Q: The target is an Hpt domain-containing protein from Dyella.

Target sequence: MRPVPAHRSSLIHSAEAREIFISGCEADLKVIRRAQRSRDKDSLFRRLHALRGALIVFGETETAVLCEHAEEDLRRHSVSTCAATLRHFEEAIRAVIEIYKRCHGCDGARRRDQQTGRDRL

Starting binder: ERERREVRFEIEFILRFVRELRRRIAKRDDDDEESNDNVRQALEEVIEILEEYAPGNPDARRLLREAKDMDDDDLLDVLELLIEIAEILIEHV

Modelled complex:
């Protein structure tokens, strides 16, 4: 099968795009935690669906697969039964978020670098 | 079928992304050139992504050509056009 073109990695180079990704994912993860506590499957599906789209566009293929696995697990089992799968996905996407926050183009990192000056060349 | 679902996920995210970007640009008190350059870079990438899904949709292709021809200074106008394009493409997925 032909692989998907790699052009989607270009959005990751935009500081504005990374900021939107970070803030959107963090908001969705808050909703996911709330939906887990209340066992609200519909809310979980909607948030996982949105996160998968973001992960695909940003080229985070491995994490997108974990998101898909969580969606499939929720289709077949209760929220309580899916807790480990959801935790695994949450850990993976938080790792992605942390990497993006440390990128030079991230708005927060850009402001901090400008205030403290640059000590690495 | 699976490729069609992935296309829908991508276009849905692009629409959400462009709407959020429009909201942020409309709320800015001042522009700096570095921020505008980052936005232009993101818009160029969005156009390339949407062009991948435009074959078979003459309205989307025409609007994408218009977006590529627009002045770099009119970021909000480009964003409005990209939102329209994404909405057209979602209807055909």
């Amino acid at each position: 099968m032909r692989p998907v073109p790699a052009h989607r990695s270009s959005l990751i180079h935009s500081a504005e795009a990374r900021e939107i990704f970070i803030s959107g994912c963090e908001a969705d993860l808050k909703v996911i935690r709330r939906a887990q506590r209340s066992r609200d499957k519909d809310s979980l599906f909607r948030r996982l669906h949105a996160l998968r789209g973001a992960l695909i566009v940003f080229g985070e293929t491995e994490t997108a697969v974990l998101c898909e696995h969580a969606e499939e697990d929720l289709r077949r089992h209760s929220v309580s039964t899916c807790a480990a799968t959801l935790r695994h996905f949450e850990e993976a996407i938080r790792a992605v978020i942390e990497i993006y926050k440390r990128c030079h183009g991230c708005d927060g990192a850009r402001r901090r670098d400008q205030q403290t000056g640059r000590d690495r060349l | 079928e699976r490729e069609r679902r992935e296309v829908r996920f991508e276009i849905e995210f692009i629409l959400r992304f462009v709407r959020e970007l429009r909201r942020r640009i409309a709320k800015r008190d001042d522009d700096d050139e570095e921020s505008n350059d980052n936005v232009r870079q993101a818009l160029e990438e969005v156009i390339e992504i949407l062009e991948e899904y435009a074959p078979g949709n003459p309205d989307a292709r025409r609007l994408l050509r218009e977006a590529k021809d627009m002045d770099d200074d009119d970021l909000l106008d480009v964003l409005e056009l990209l939102i329209e394009i994404a909405e057209i493409l979602i209807e055909h997925v």

A: Every structure and outcome here is computed rather than measured.

Q: Binder Phe9, in the first helix, lies against target His49, Arg52 and Ile56. Would Phe9Tyr make it a poorer binder?

A: No, a better one by prediction, and this mutant becomes the running best. Tyrosine still rests on His49 and Arg52, loses Ile56 and hydrogen-bonds to Arg52. Its hydroxyl probably suits this polar patch.

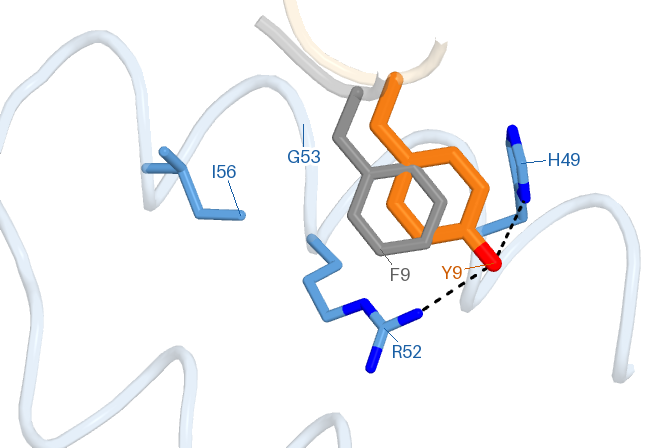
Phe9Tyr beside target His49, Arg52 and Ile56, with the old side chain gray, the new one orange and the target blue. The close-ups each come from a single predicted structure, whose polar contacts are dashed; the text goes by what most predictions agree on, which may be fewer bonds.

Q: Binder Ala42, in the second helix, grazes target Leu11 and Ser14. Does the binder attach better after Ala42Thr?

A: No, it is predicted to attach about as before. Threonine hydrogen-bonds to Ser14, but perhaps that merely replaces a bond to water. Alanine stays.

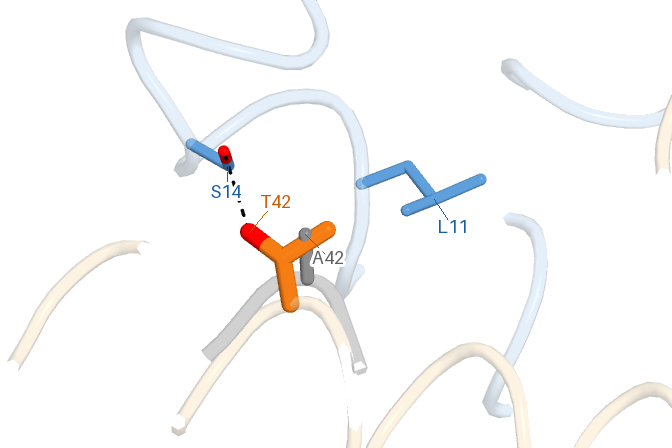
Ala42Thr with target Leu11 and Ser14.

Q: Binder Phe17, in the first helix, packs against target Leu11, Ala17 and Ile20. Does Phe17Arg tend to improve or spoil binding?

A: It is predicted to spoil it badly. No reliable binding arrangement emerges, probably because a charge replaces a ring among nonpolar side chains.

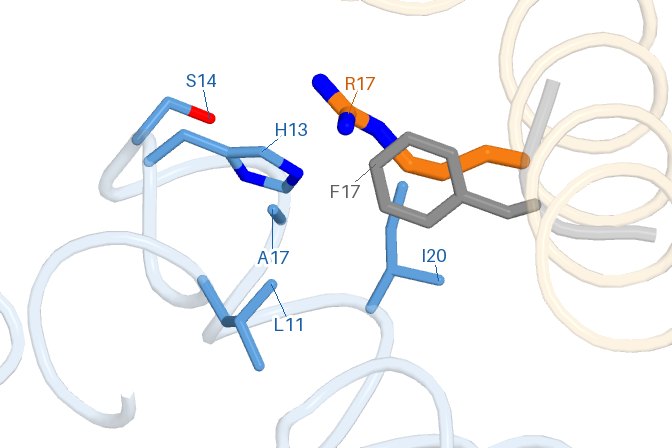
Phe17Arg with target Leu11, Ala17 and Ile20.

Q: Further along that helix, binder Arg24 forms a salt bridge with target Glu19, rests on Ile20 and hydrogen-bonds to Ser23. Does binding rise after Arg24Asp?

A: No, predicted binding falls steeply. Aspartate keeps no lasting contact with the target. It is probably too short, and its charge would repel Glu19.

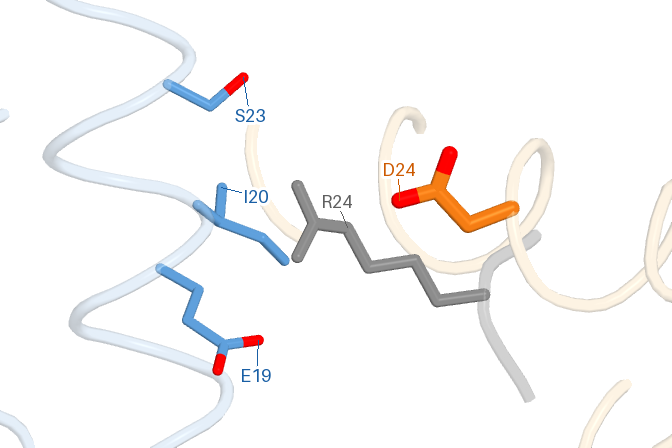
Arg24Asp with target Glu19, Ile20 and Ser23.

Q: Binder Ile49, in the second helix, brushes target Leu11 and Val57. Suppose Ile49Gln were present. Would the binder be poorer?

A: Yes, poorer in the prediction. Glutamine hydrogen-bonds to target Ser9, which apparently cannot make up for losing a bulky nonpolar side chain.

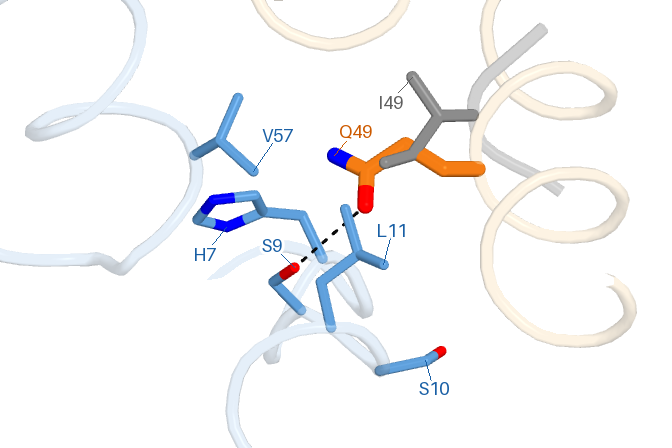
Ile49Gln with target Ser9, Leu11 and Val57.

Q: Binder Glu20, in the first helix, leans on target Ile20. Does the binder attach better with Glu20His?

A: No, it is predicted to attach far less well, with no dependable placement on the target. That contact alone does not explain so large a loss. Glutamate's charge or flexibility may matter.

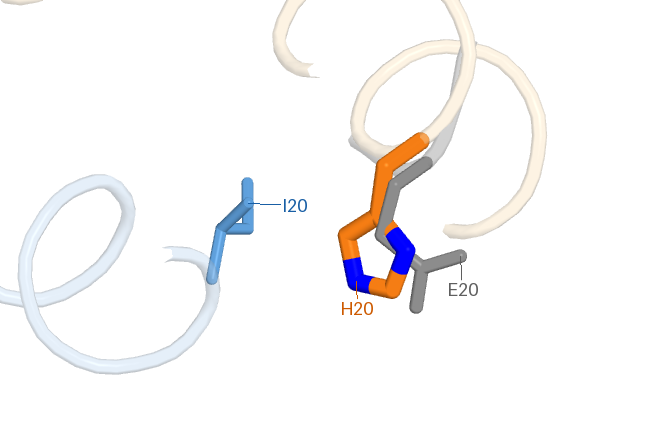
Glu20His with target Ile20.

Q: Binder Phe13 covers target Gly53, Ala54, Val57 and Phe58, while binder Glu45, in the second helix, meets target Ser10 and Leu11. Does Phe13Leu/Glu45Ser improve or spoil binding?

A: The pair spoils predicted binding severely, leaving the complex's arrangement uncertain. Both side chains shrink, so lost packing is plausible, but neither substitution can be blamed individually.

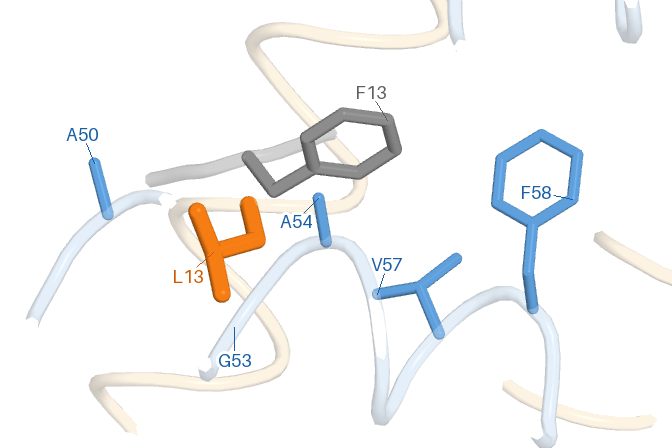
Phe13Leu with target Gly53, Ala54, Val57 and Phe58.

Q: Take binder Phe13 alone, on that same patch. Does binding rise after Phe13Tyr?

A: Yes, predicted binding rises sharply, making this the running best. Tyrosine covers the same target residues, so the contacts do not explain the gain. The small Gly53 and Ala54 may leave room for a ring with an added hydroxyl.

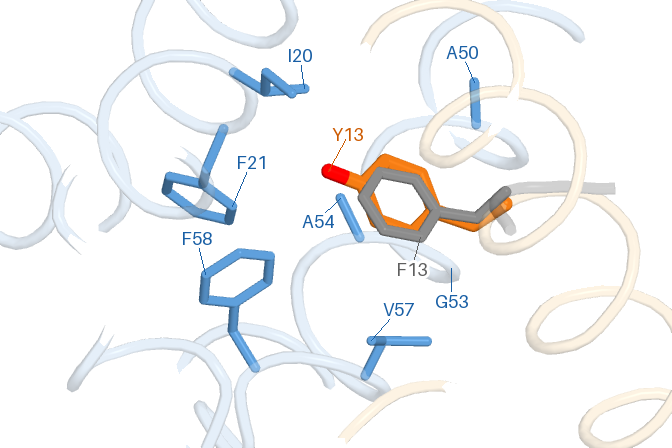
Phe13Tyr with target Gly53, Ala54, Val57 and Phe58.

Q: In the running best, binder Ile49 rests against target Arg8. Would Ile49Val give a poorer binder?

A: Yes, a poorer one is predicted. Valine makes no stable contact with the target. Together with the glutamine result, this suggests the position needs both reach and nonpolar character.

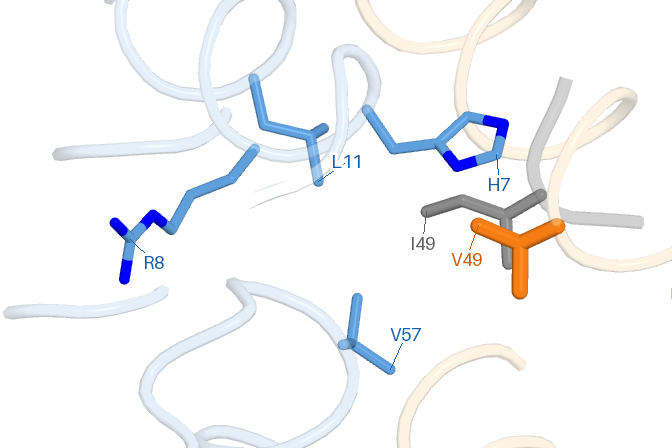
Ile49Val with target Arg8, Leu11 and Val57.

Q: Binder Ile14 touches target Val57, and the backbone of binder Asn38, in the second helix, hydrogen-bonds to target Ser14. Does the binder attach better after Ile14Leu/Asn38Ser?

A: Yes, it is predicted to attach better, and both substitutions enter the running best. Leucine stays on Val57. Serine keeps the backbone bond and adds hydrogen bonds to target Ser14 and the backbone of Ala15 and Glu16. These may anchor the start of a target helix, though either substitution could account for the gain.

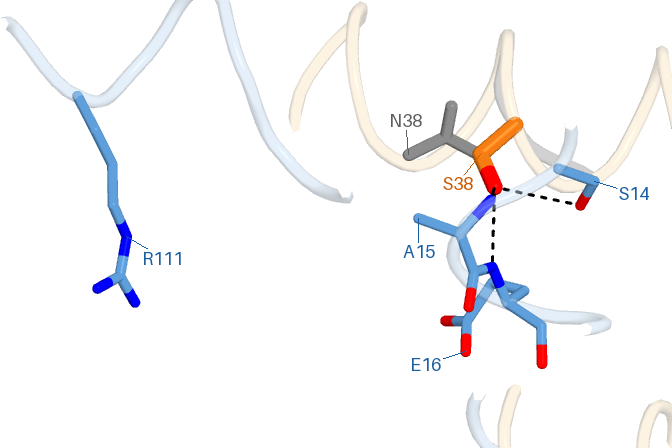
Asn38Ser with target Ser14, Ala15 and Glu16.

Q: Binder Arg16, in the first helix, now only skims target Ala50. Does Arg16Phe improve or spoil binding?

A: It seems to do neither in the prediction. Phenylalanine just grazes target Ile20, so neither side chain appears to contribute much. Arginine stays.

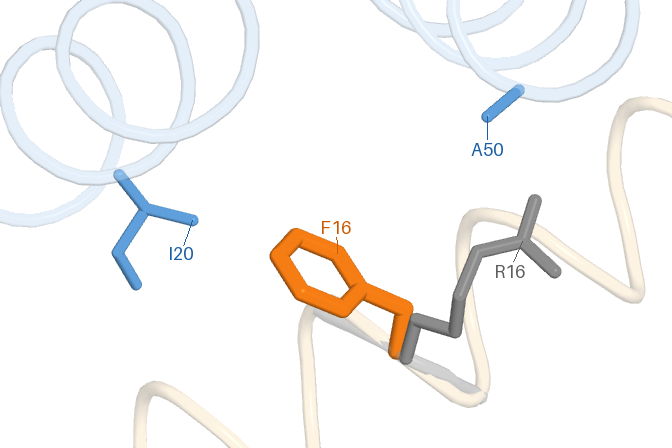
Arg16Phe with target Ile20 and Ala50.

Q: Binder Leu14 sits against target Val57. Does binding rise after Leu14Lys?

A: No, predicted binding drops sharply, and the binder finds no convincing position. Valine offers a charged side chain no partner, so burying lysine there is probably costly.

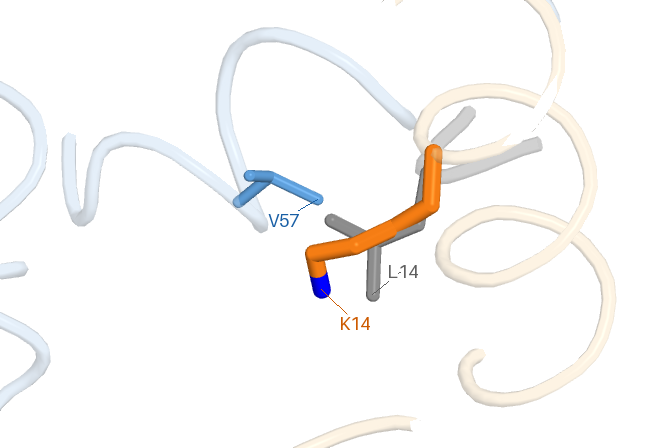
Leu14Lys with target Val57.

Q: Binder Glu10, in the first helix, packs against target Ile56 and Val57. Would Glu10Ala make the binder poorer?

A: No, the prediction is a better binder, which becomes the running best. Alanine lightly touches target Gly53, Ile56 and Val57. Binder Arg2 gains a salt bridge with target Glu68 while nearing the like-charged Arg52. Binder Glu6 settles on that arginine, and binder Glu12 loses its hydrogen bond to target His49. Removing a charge from a nonpolar patch may let the helix seat better.

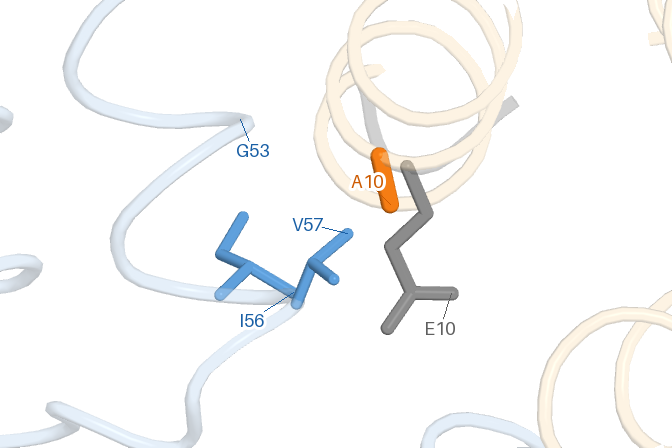
Glu10Ala with target Gly53, Ile56 and Val57.

Q: Binder Leu14 still rests on target Val57. Does the binder attach better with Leu14Val?

A: No, it is predicted to attach less well. The contact with Val57 remains, but valine is shorter and less suited to a helix, either of which could matter.

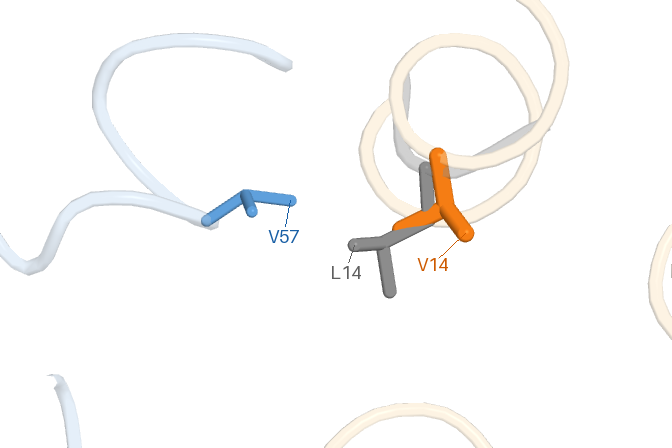
Leu14Val with target Val57.

Q: Binder Glu1, at the chain's tip, and Glu12, in the first helix, have no lasting target contacts. Does Glu1Ser/Glu12Asp improve or spoil binding?

A: Neither, by prediction, so the pair is not kept. Serine stays free, and aspartate hydrogen-bonds to target His49. Binder Tyr9 trades its hydrogen bond to His49 for bonds to target Arg52 and Glu71. Binder Glu6 stops packing on Arg52, and binder Arg5 moves away from target Arg75. These changes may cancel out.

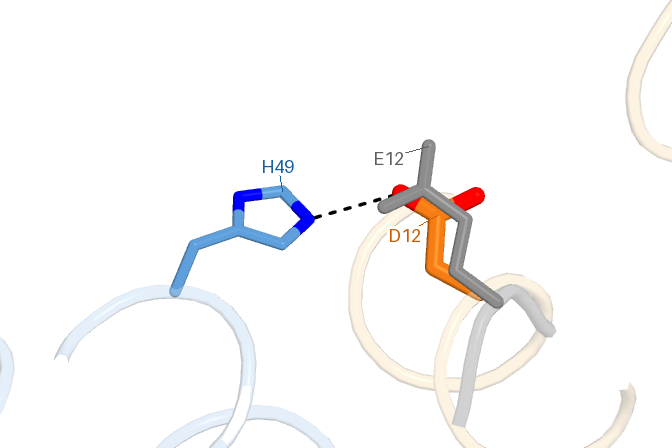
Glu12Asp with target His49.

Q: Binder Glu44, in the second helix, has no steady partner on the target. Does binding rise after Glu44Arg?

A: No, predicted binding stays flat. Arginine finds no partner either, which is probably why reversing the charge matters little.

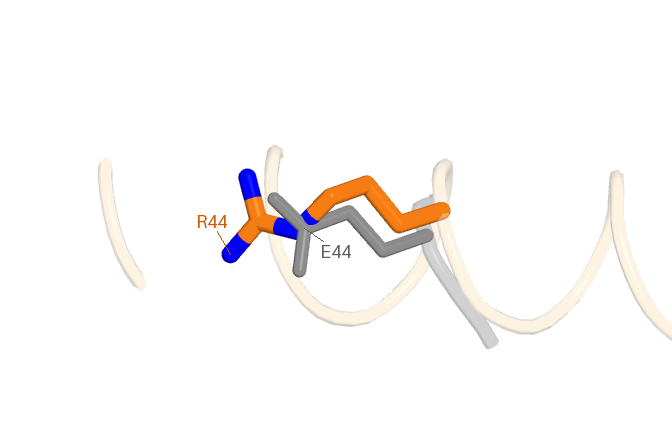
Glu44Arg, with no target residue close enough to draw.

Q: Binder Ser35, early in the second helix, brushes target Glu16. Would Ser35Gly give a poorer binder?

A: No, one predicted to be about as good. Glycine loses that contact while binder Arg28 gains a salt bridge with Glu16, perhaps an even trade. Serine stays.

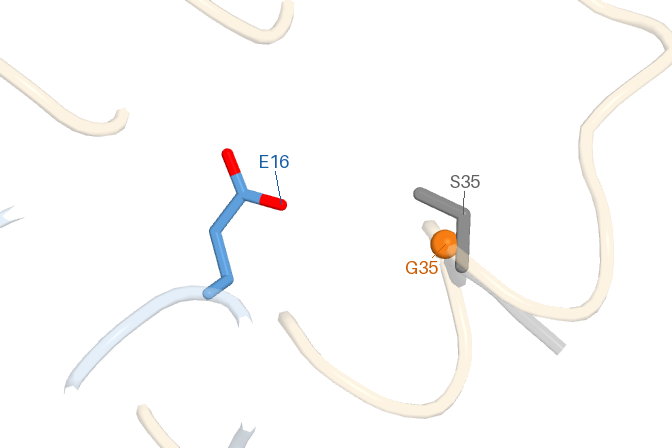
Ser35Gly with target Glu16.

Q: Binder Asp37, in the second helix, and Met70, in a loop, make no persistent target contact. Does the binder attach better after Asp37Glu/Met70Ala?

A: No, predicted attachment is about as before, and the pair is dropped. Both new residues also stay clear of the target, which likely explains it.

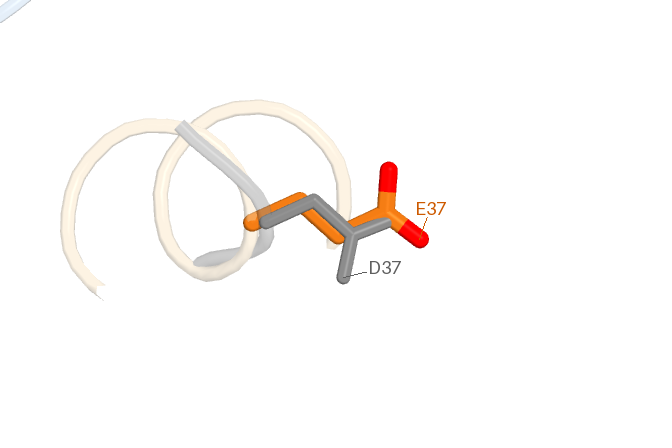
Asp37Glu, with no target residue near enough to show.

Q: Binder Glu52, in the second helix, has no consistent contact with the target. Does Glu52Asp improve or spoil binding?

A: It is predicted to do neither. Aspartate keeps the charge and likewise makes no steady contact, so the interface probably changes little.

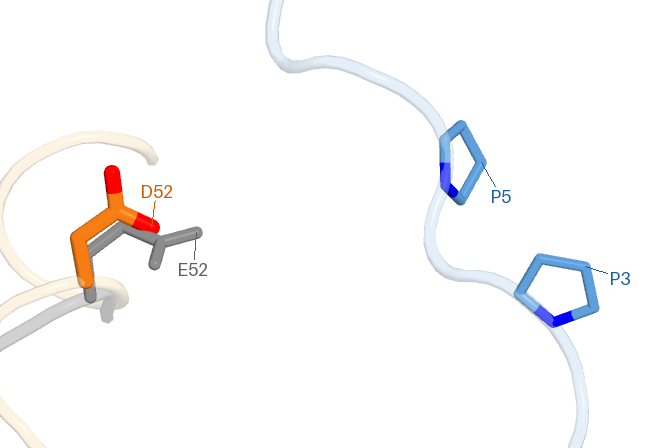
Glu52Asp with target Pro3 and Pro5.

Q: Which design is best overall?

A: The one carrying Phe9Tyr/Glu10Ala/Phe13Tyr/Ile14Leu/Asn38Ser. It is predicted to bind far better than the starting binder, with a confidently modelled interface.

Final binder: ERERREVRYAIEYLLRFVRELRRRIAKRDDDDEESNDSVRQALEEVIEILEEYAPGNPDARRLLREAKDMDDDDLLDVLELLIEIAEILIEHV

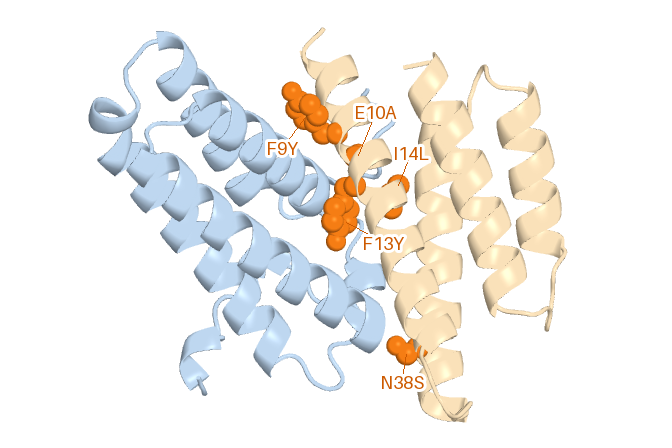
The final complex, with the target pale blue, the binder pale orange and side chains that differ from the start as orange spheres.

Q: What does this target want from a binder?

A: The predictions favor a nonpolar and aromatic stripe along the binder's first helix. Tyr13 covers target Gly53, Ala54, Val57 and Phe58, Leu14 meets target Val57, and Phe17 lies on target Ala17, Ile20 and Phe58. Beside the stripe, they favor a small, uncharged residue at binder position 10.

At the edges they favor polar groups matched to the target: binder Tyr9 by target His49 and Arg52, and binder Arg24 paired with target Glu19. Binder Glu20 is worth retaining, although the reason is unclear. In the second helix they favor Ile49, and Ser38 beside target Ser14 to Glu16, though serine's benefit is only seen together with Leu14.

The predictions argue against positive charges at binder positions 14 and 17, aspartate at 24, histidine at 20, valine at 14 or 49, glutamine at 49, and shrinking 13 and 45 together. An extra hydrogen bond does not ensure better predicted binding, and substitutions at positions without steady target contacts make little difference.